Stepwise mutation of a minibinder against UPF0179 protein DRJ38_02500

The target was UPF0179 protein DRJ38_02500 from a Thermoprotei archaeon.

Target sequence: MAKQKSYESTHPLNRDSENLMKPGKKITLIPLVQARKGEKFIARISLTCRSCPNYSFCAQQLRPGFTYEVKRVRDVKHFCPAAKSYMVIAEVQELPLKIAVLKKYAVEGAIINFPKLQCKRKCSNKIFCLPEGIKSEEKVKILKILPQSLRCPLGYDLAFVLVQPLS

Starting binder sequence: QTLKEQAADLMAMAYGSAAHIYHNSGRITPYARRQVMKLVYEGERLAKKSGLKSAEFDYEARETRRLLRLMN

This is the structural model for those sequences.
């Protein structure tokens, strides 16, 4: 968890301060059937939102492949003609993602520029090596090195890590 | 608002919600699944009570269930 300002080095974190400063806090539109604090969903490329002028601002860009947790539901409703239902504004938290990186980058607590591999091989680990929702050289924080082993057919020395993009 | 209109609205909302979740997430939680099915069941109850006959209603009921199955 990122800490800020000198006062916070010894002060217990409170929920409001921590929430405001957390990376991955976003605002989006969700259908009423998901409008519950604690509800989770995986984001995909939203072709519907991209093609609908009424939802241009609902596209605070969620990262494809990431899971989001509803933290707060606001009272503002918008009718969505494509979904034929009301949507509500929700504050969501981006949850960390499991990815694979070269072991030399797998340092717990480190912030790295994500070094996306130039791999064209069909591989069962591709979704971890080439995550759709993280651009090359994007800053991510390594939160944890995961114990699962990973074998790369091309010989890359990889580790599974849990990361949080900083933007 | 008539019972027929209420039934049609509930089913349209069920279908729209299921379709939105399917295309934008591909997975559904047990909570959201229950909320969608509540709309389906209430829509079907009102359709039966009111005598609604609608190809659109029938399509939406079938597709809502199909989309939910695809997310199992």

All structures were computed, and every binding outcome was inferred from them rather than measured.

Step 1 changed N to G at position 24 and E to R at position 56, and the variant ranked far lower. Binder N24, in helix 1, had formed a backbone hydrogen bond with target R44, while E56 in helix 3 had no steady contact. No reliable complex emerged. Glycine may have loosened the helix, but the charge reversal could also have contributed.

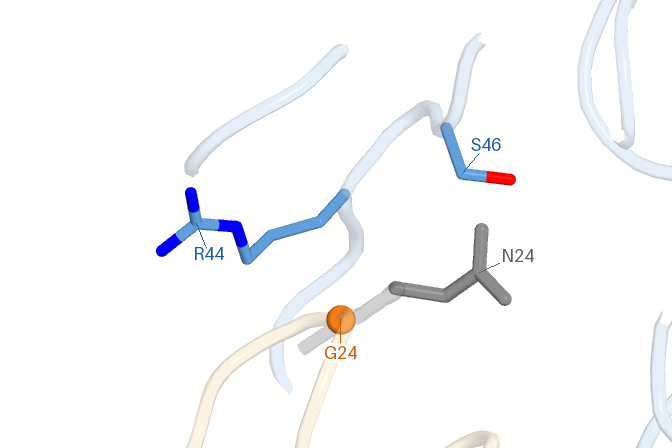
N to G at position 24 beside target R44 and S46, with the old side chain in gray, the new in orange and target residues in blue. Here and below, any dashes link polar atoms that lie close in one sampled model; the description keeps to bonds found in a majority of the models.

Step 2, I to L at position 21, was predicted to be deleterious. This helix 1 residue had packed against target P31 and Q34, and leucine retained only Q34. The branching of isoleucine apparently suited the proline surface better.

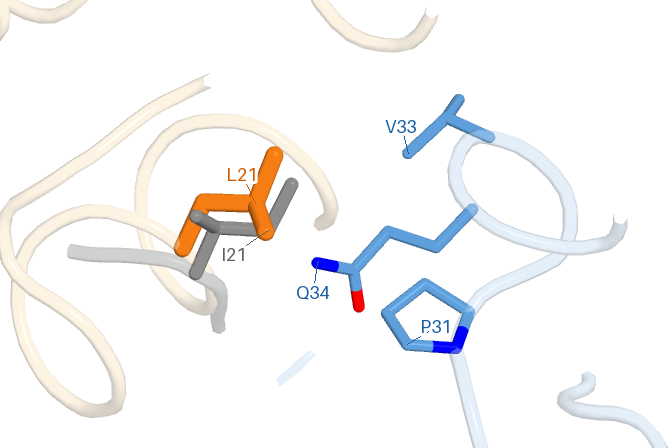
I to L at position 21, with target P31, V33 and Q34.

In step 3, A to L at position 32 gave a much poorer predicted binder. The alanine, in helix 2, had grazed target V33, Q34 and E39. With leucine the binder could not be placed confidently, suggesting too little room for a large side chain.

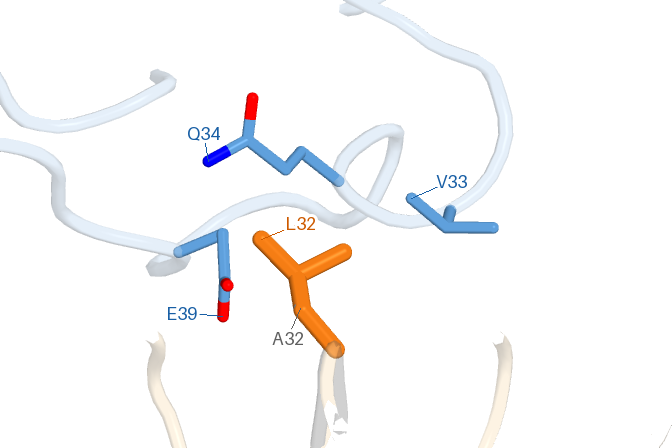
A to L at position 32, overlaid on the parent pose, with target V33, Q34 and E39.

Step 4 combined N to S at position 24, Y to T at position 31 and L to K at position 39, and ranked far lower. Besides binder N24, it altered the helix 2 residues that rested on target R36 (Y31) and brushed target V33 (L39). The binding mode became uncertain, and no single mutation could be blamed.

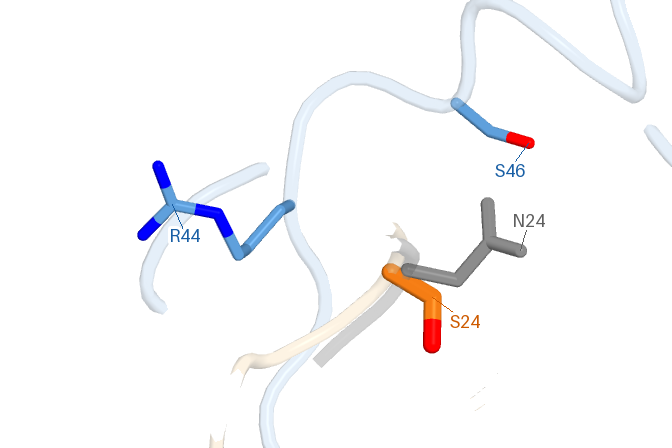
N to S at position 24, overlaid on the parent pose, with target R44 and S46.

Step 5 introduced R to L at position 27, L to Q at position 39 and E to D at position 56, giving a poorer predicted binder. In the binder's loop, L27 extended its packing from target I42 to K40 and F41, and Y31 gained contact with target E39. Binder position 39 remained marginal and position 56 remained off the interface. These contacts did not explain the decline.

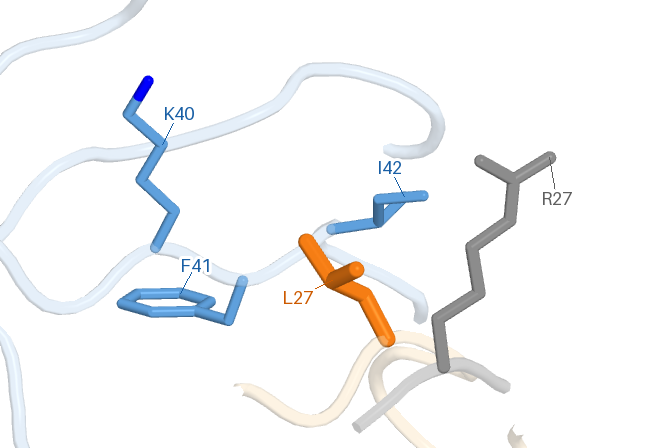
R to L at position 27, with target K40, F41 and I42.

Step 6 changed M to Q at position 13, H to W at position 23 and E to Q at position 60, which together were predicted to be beneficial. In helix 1, M13 had packed on target S85, whereas Q13 only skimmed K84, S85 and Y86. Binder W23, like the histidine, lay at the fringe of target R44 and I45, and position 60 in helix 3 made no steady contact. Although the contacts offered no clear reason for the gain, this variant became the parent sequence.

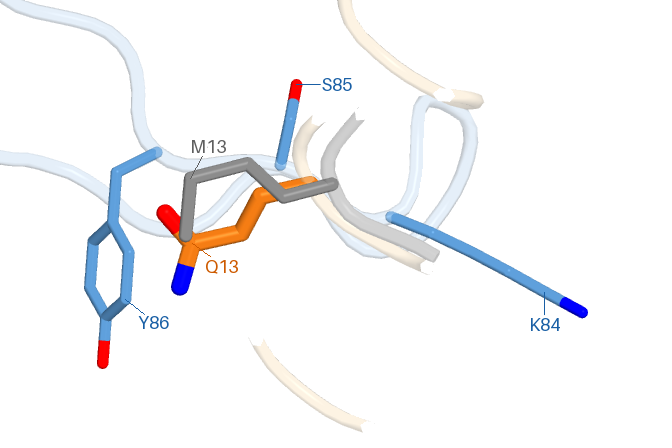
M to Q at position 13, with target K84, S85 and Y86.

Step 7, A to E at position 32 with V to F at position 36, ranked far below the parent sequence. Both helix 2 residues had faced target V33, and the variant lacked a dependable pose. Crowding, or repulsion between the new glutamate and target E39, may have been responsible.

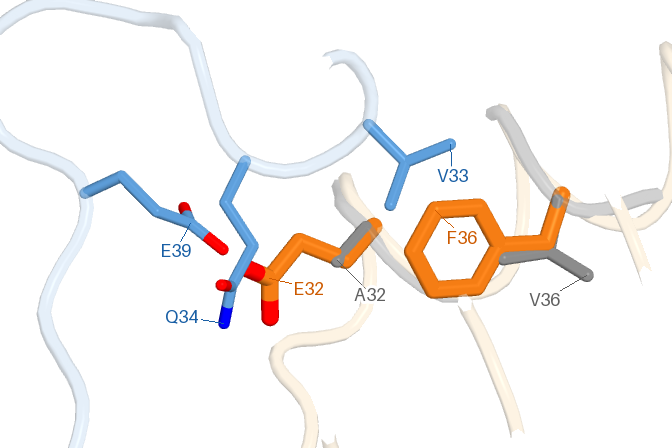
A to E at position 32 and V to F at position 36, overlaid on the parent pose, with target V33, Q34 and E39.

In step 8, A to D at position 12, H to Q at position 20 and Y to W at position 31 were jointly predicted to be deleterious. Binder D12 stayed at the edge of target K84. W31 spread over target Q34, A35 and R36, W23 gained a backbone hydrogen bond to target R44, and binder R34 no longer lay near the like-charged target R36. However, Q20 in helix 1 exchanged the histidine's packing on target P31 and M87 for A83, a loss that may have outweighed those gains.

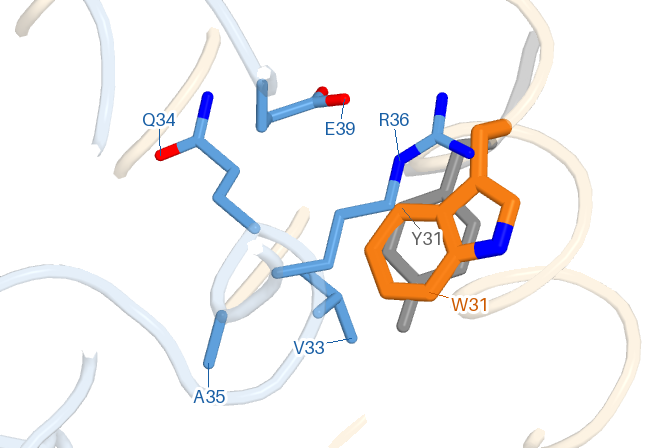
Y to W at position 31, with target V33, Q34, A35, R36 and E39.

Step 9 paired Y to L at position 31 with A to G at position 32, producing a far poorer predicted binder. No convincing complex was obtained. The pair removed the ring that lay against target R36 and the methyl group near target V33, and glycine may also have destabilized helix 2.

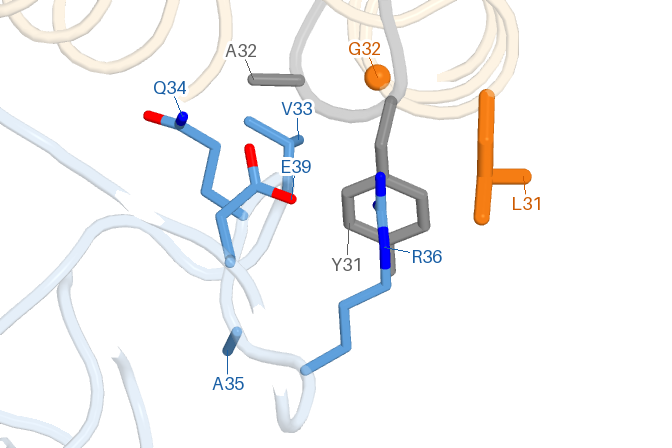
Y to L at position 31 and A to G at position 32, with target V33, Q34, R36 and E39.

Step 10, H to S at position 20 and R to K at position 27, was predicted to be strongly deleterious. Neither new residue held a steady contact, so packing on target P31 and M87 (from position 20) and I42 (from position 27) disappeared. Serine was probably too short to replace the ring, though its effect was not isolated.

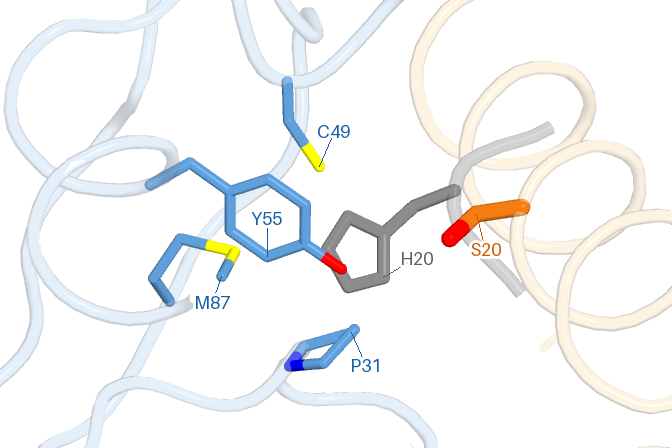
H to S at position 20, with target P31 and M87.

With T to N at position 29, step 11 ranked far lower. This loop threonine had both hydrogen-bonded to and packed against target E39, and asparagine left the pose unresolved. Polarity alone seemed insufficient, pointing to a need for threonine's compact, branched shape.

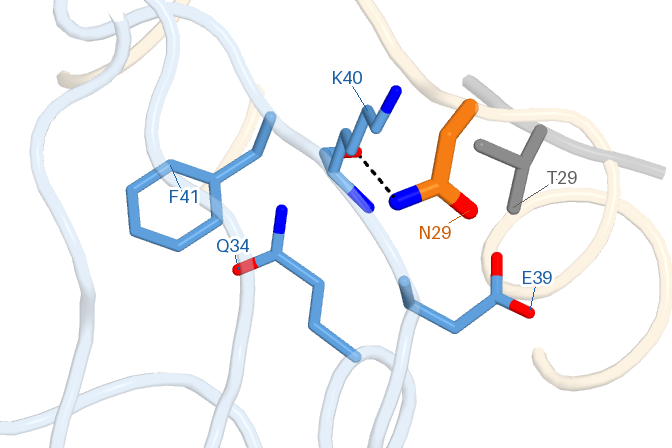
T to N at position 29, with target Q34, E39, K40 and F41.

Step 12 changed H to M at position 20 and yielded a poorer predicted binder. Methionine kept target P31 but lost M87. Binder W23 and S25 gained packing on target R44 and I42, respectively, but the hydrogen bonds from N24 and S25 to the target backbone were lost, as was R27 packing on target I42. A flexible chain apparently positioned helix 1 less well than a ring.

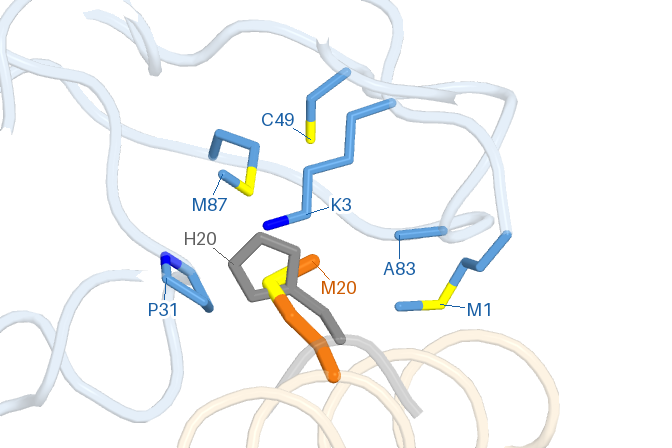
H to M at position 20, with target P31, A83 and M87.

Step 13, Q to E at position 13 and N to Q at position 24, ranked lower. Binder E13 left the target K84 to Y86 segment and only brushed L32. Q24 preserved the backbone bond to target R44, and S25 gained packing on target I42. The shift at position 13 was a possible but unproven cause.

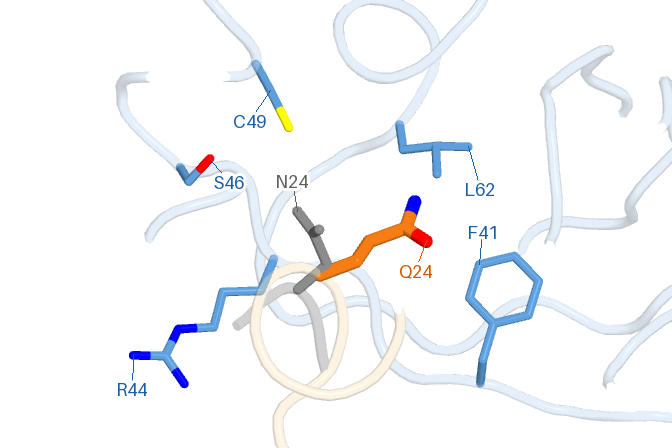
N to Q at position 24, with target F41, R44 and S46.

In step 14, W to H at position 23 gave a better predicted binder, which became the parent sequence. The restored histidine lightly touched target R44 and S46 instead of R44 and I45, too small a difference to explain the result. The reversion suggested that the benefit in step 6 came from Q13, Q60 or both.

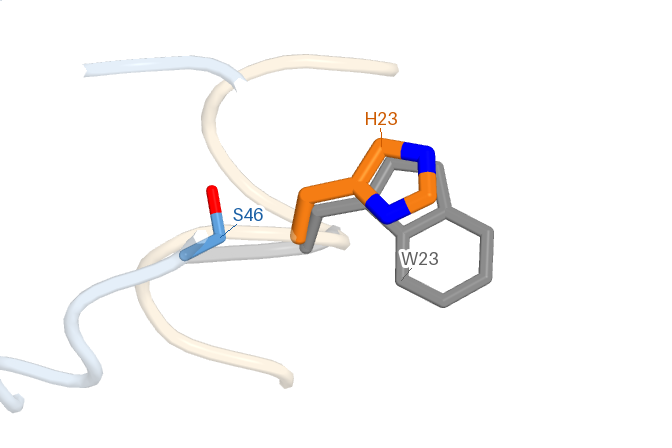
W to H at position 23, with target S46.

Step 15, R to F at position 27, was predicted to be neutral and was not retained. Both side chains packed on target I42, suggesting that nonpolar contact mattered more here than positive charge.

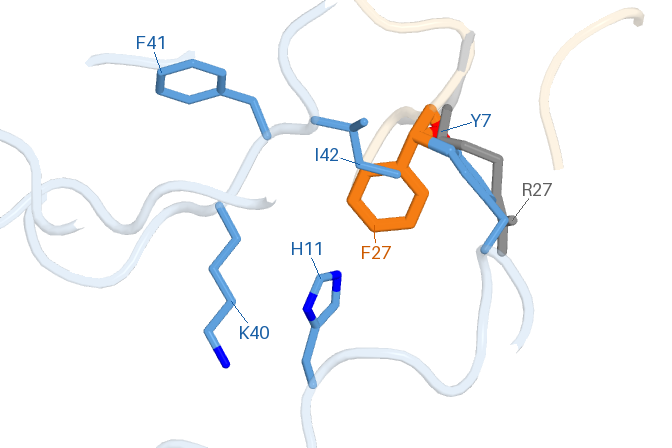
R to F at position 27, with target K40, F41 and I42.

Step 16 combined H to F at position 20 with N to R at position 24, and ranked higher. Binder F20 maintained ring packing on target P31 and M87. R24 kept the backbone bond to target R44 and gave up asparagine's hydrogen bond to S46, but it hydrogen-bonded to Q34 and packed on F41 and L47. Arginine's long aliphatic stem and polar tip plausibly suited this mixed surface, although neither mutation was tested alone. Both entered the parent sequence.

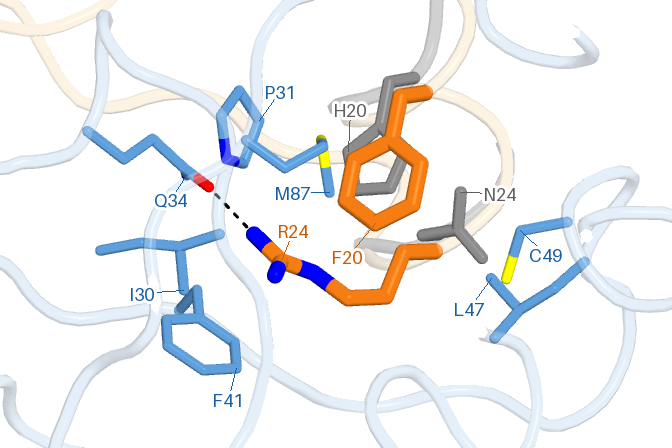
N to R at position 24 and H to F at position 20, with target P31, Q34, F41, L47 and M87.

Step 17, G to N at position 16 and S to Y at position 25, was predicted to be strongly deleterious. In helix 1, N16 packed on target K84 and bonded to its backbone, while Y25 replaced serine's hydrogen bond to the target I42 backbone with packing on F41 and I42. Binder R24 made further contact with target R44, and Y31 reached target E39. However, F20 lost target M87, I21 lost P31 and R24 lost Q34, suggesting that the added bulk displaced the helix.

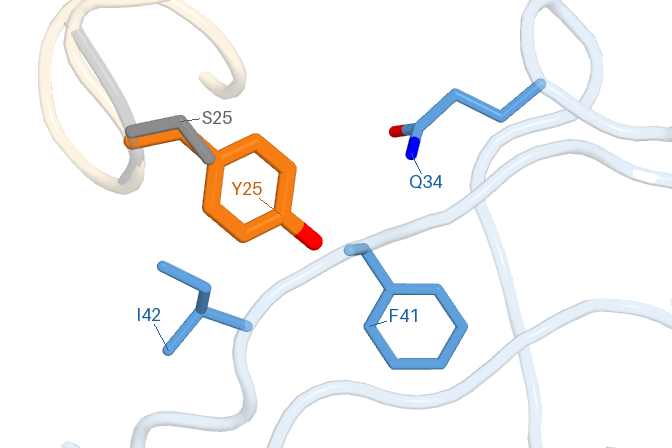
S to Y at position 25, with the parent binder overlaid on the new pose and target Q34, F41 and I42.

The best design came from step 16. It carried Q13, F20, R24 and Q60, had a confidently modelled interface and ranked far above the starting design.

Final binder sequence: QTLKEQAADLMAQAYGSAAFIYHRSGRITPYARRQVMKLVYEGERLAKKSGLKSAEFDYQARETRRLLRLMN

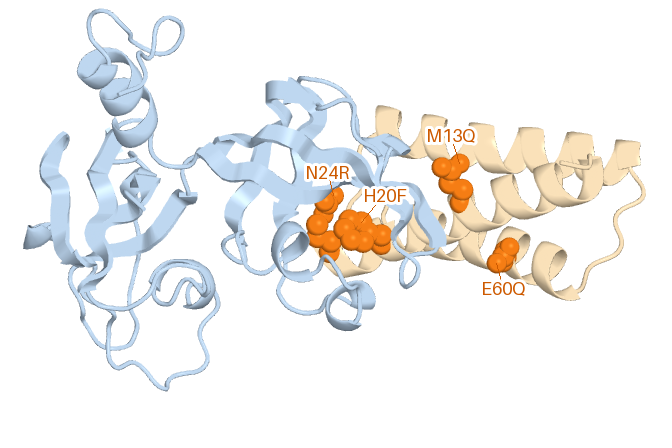
The final complex, with the target in pale blue, the binder in pale orange and side chains differing from the start as orange spheres.

Overall, the predictions favored a binder that covered target P31 and M87 with a ring at position 20, supported by isoleucine at 21 against P31 and Q34. Alongside F20, they favored arginine at 24, reaching target Q34, F41 and L47 while its backbone bonded to R44. Small hydroxyl residues suited binder positions 25 and 29, with serine bonding to the target I42 backbone and threonine to E39. Position 27 accepted arginine or phenylalanine against target I42. In the final model, binder S17, Q35 and V36 packed on target V33, Y31 lay on R36, and E56 formed a salt bridge with K84.

The predictions disfavored leucine at binder positions 21 and 32, asparagine at 29, methionine at 20 and tryptophan at 23. Evidence against other nonaromatic residues at 20, glycine at 24 or 32, and added bulk at 16, 25 or 36 came only from combined mutations. New contacts generally did not compensate for losing the packing around target P31 and M87.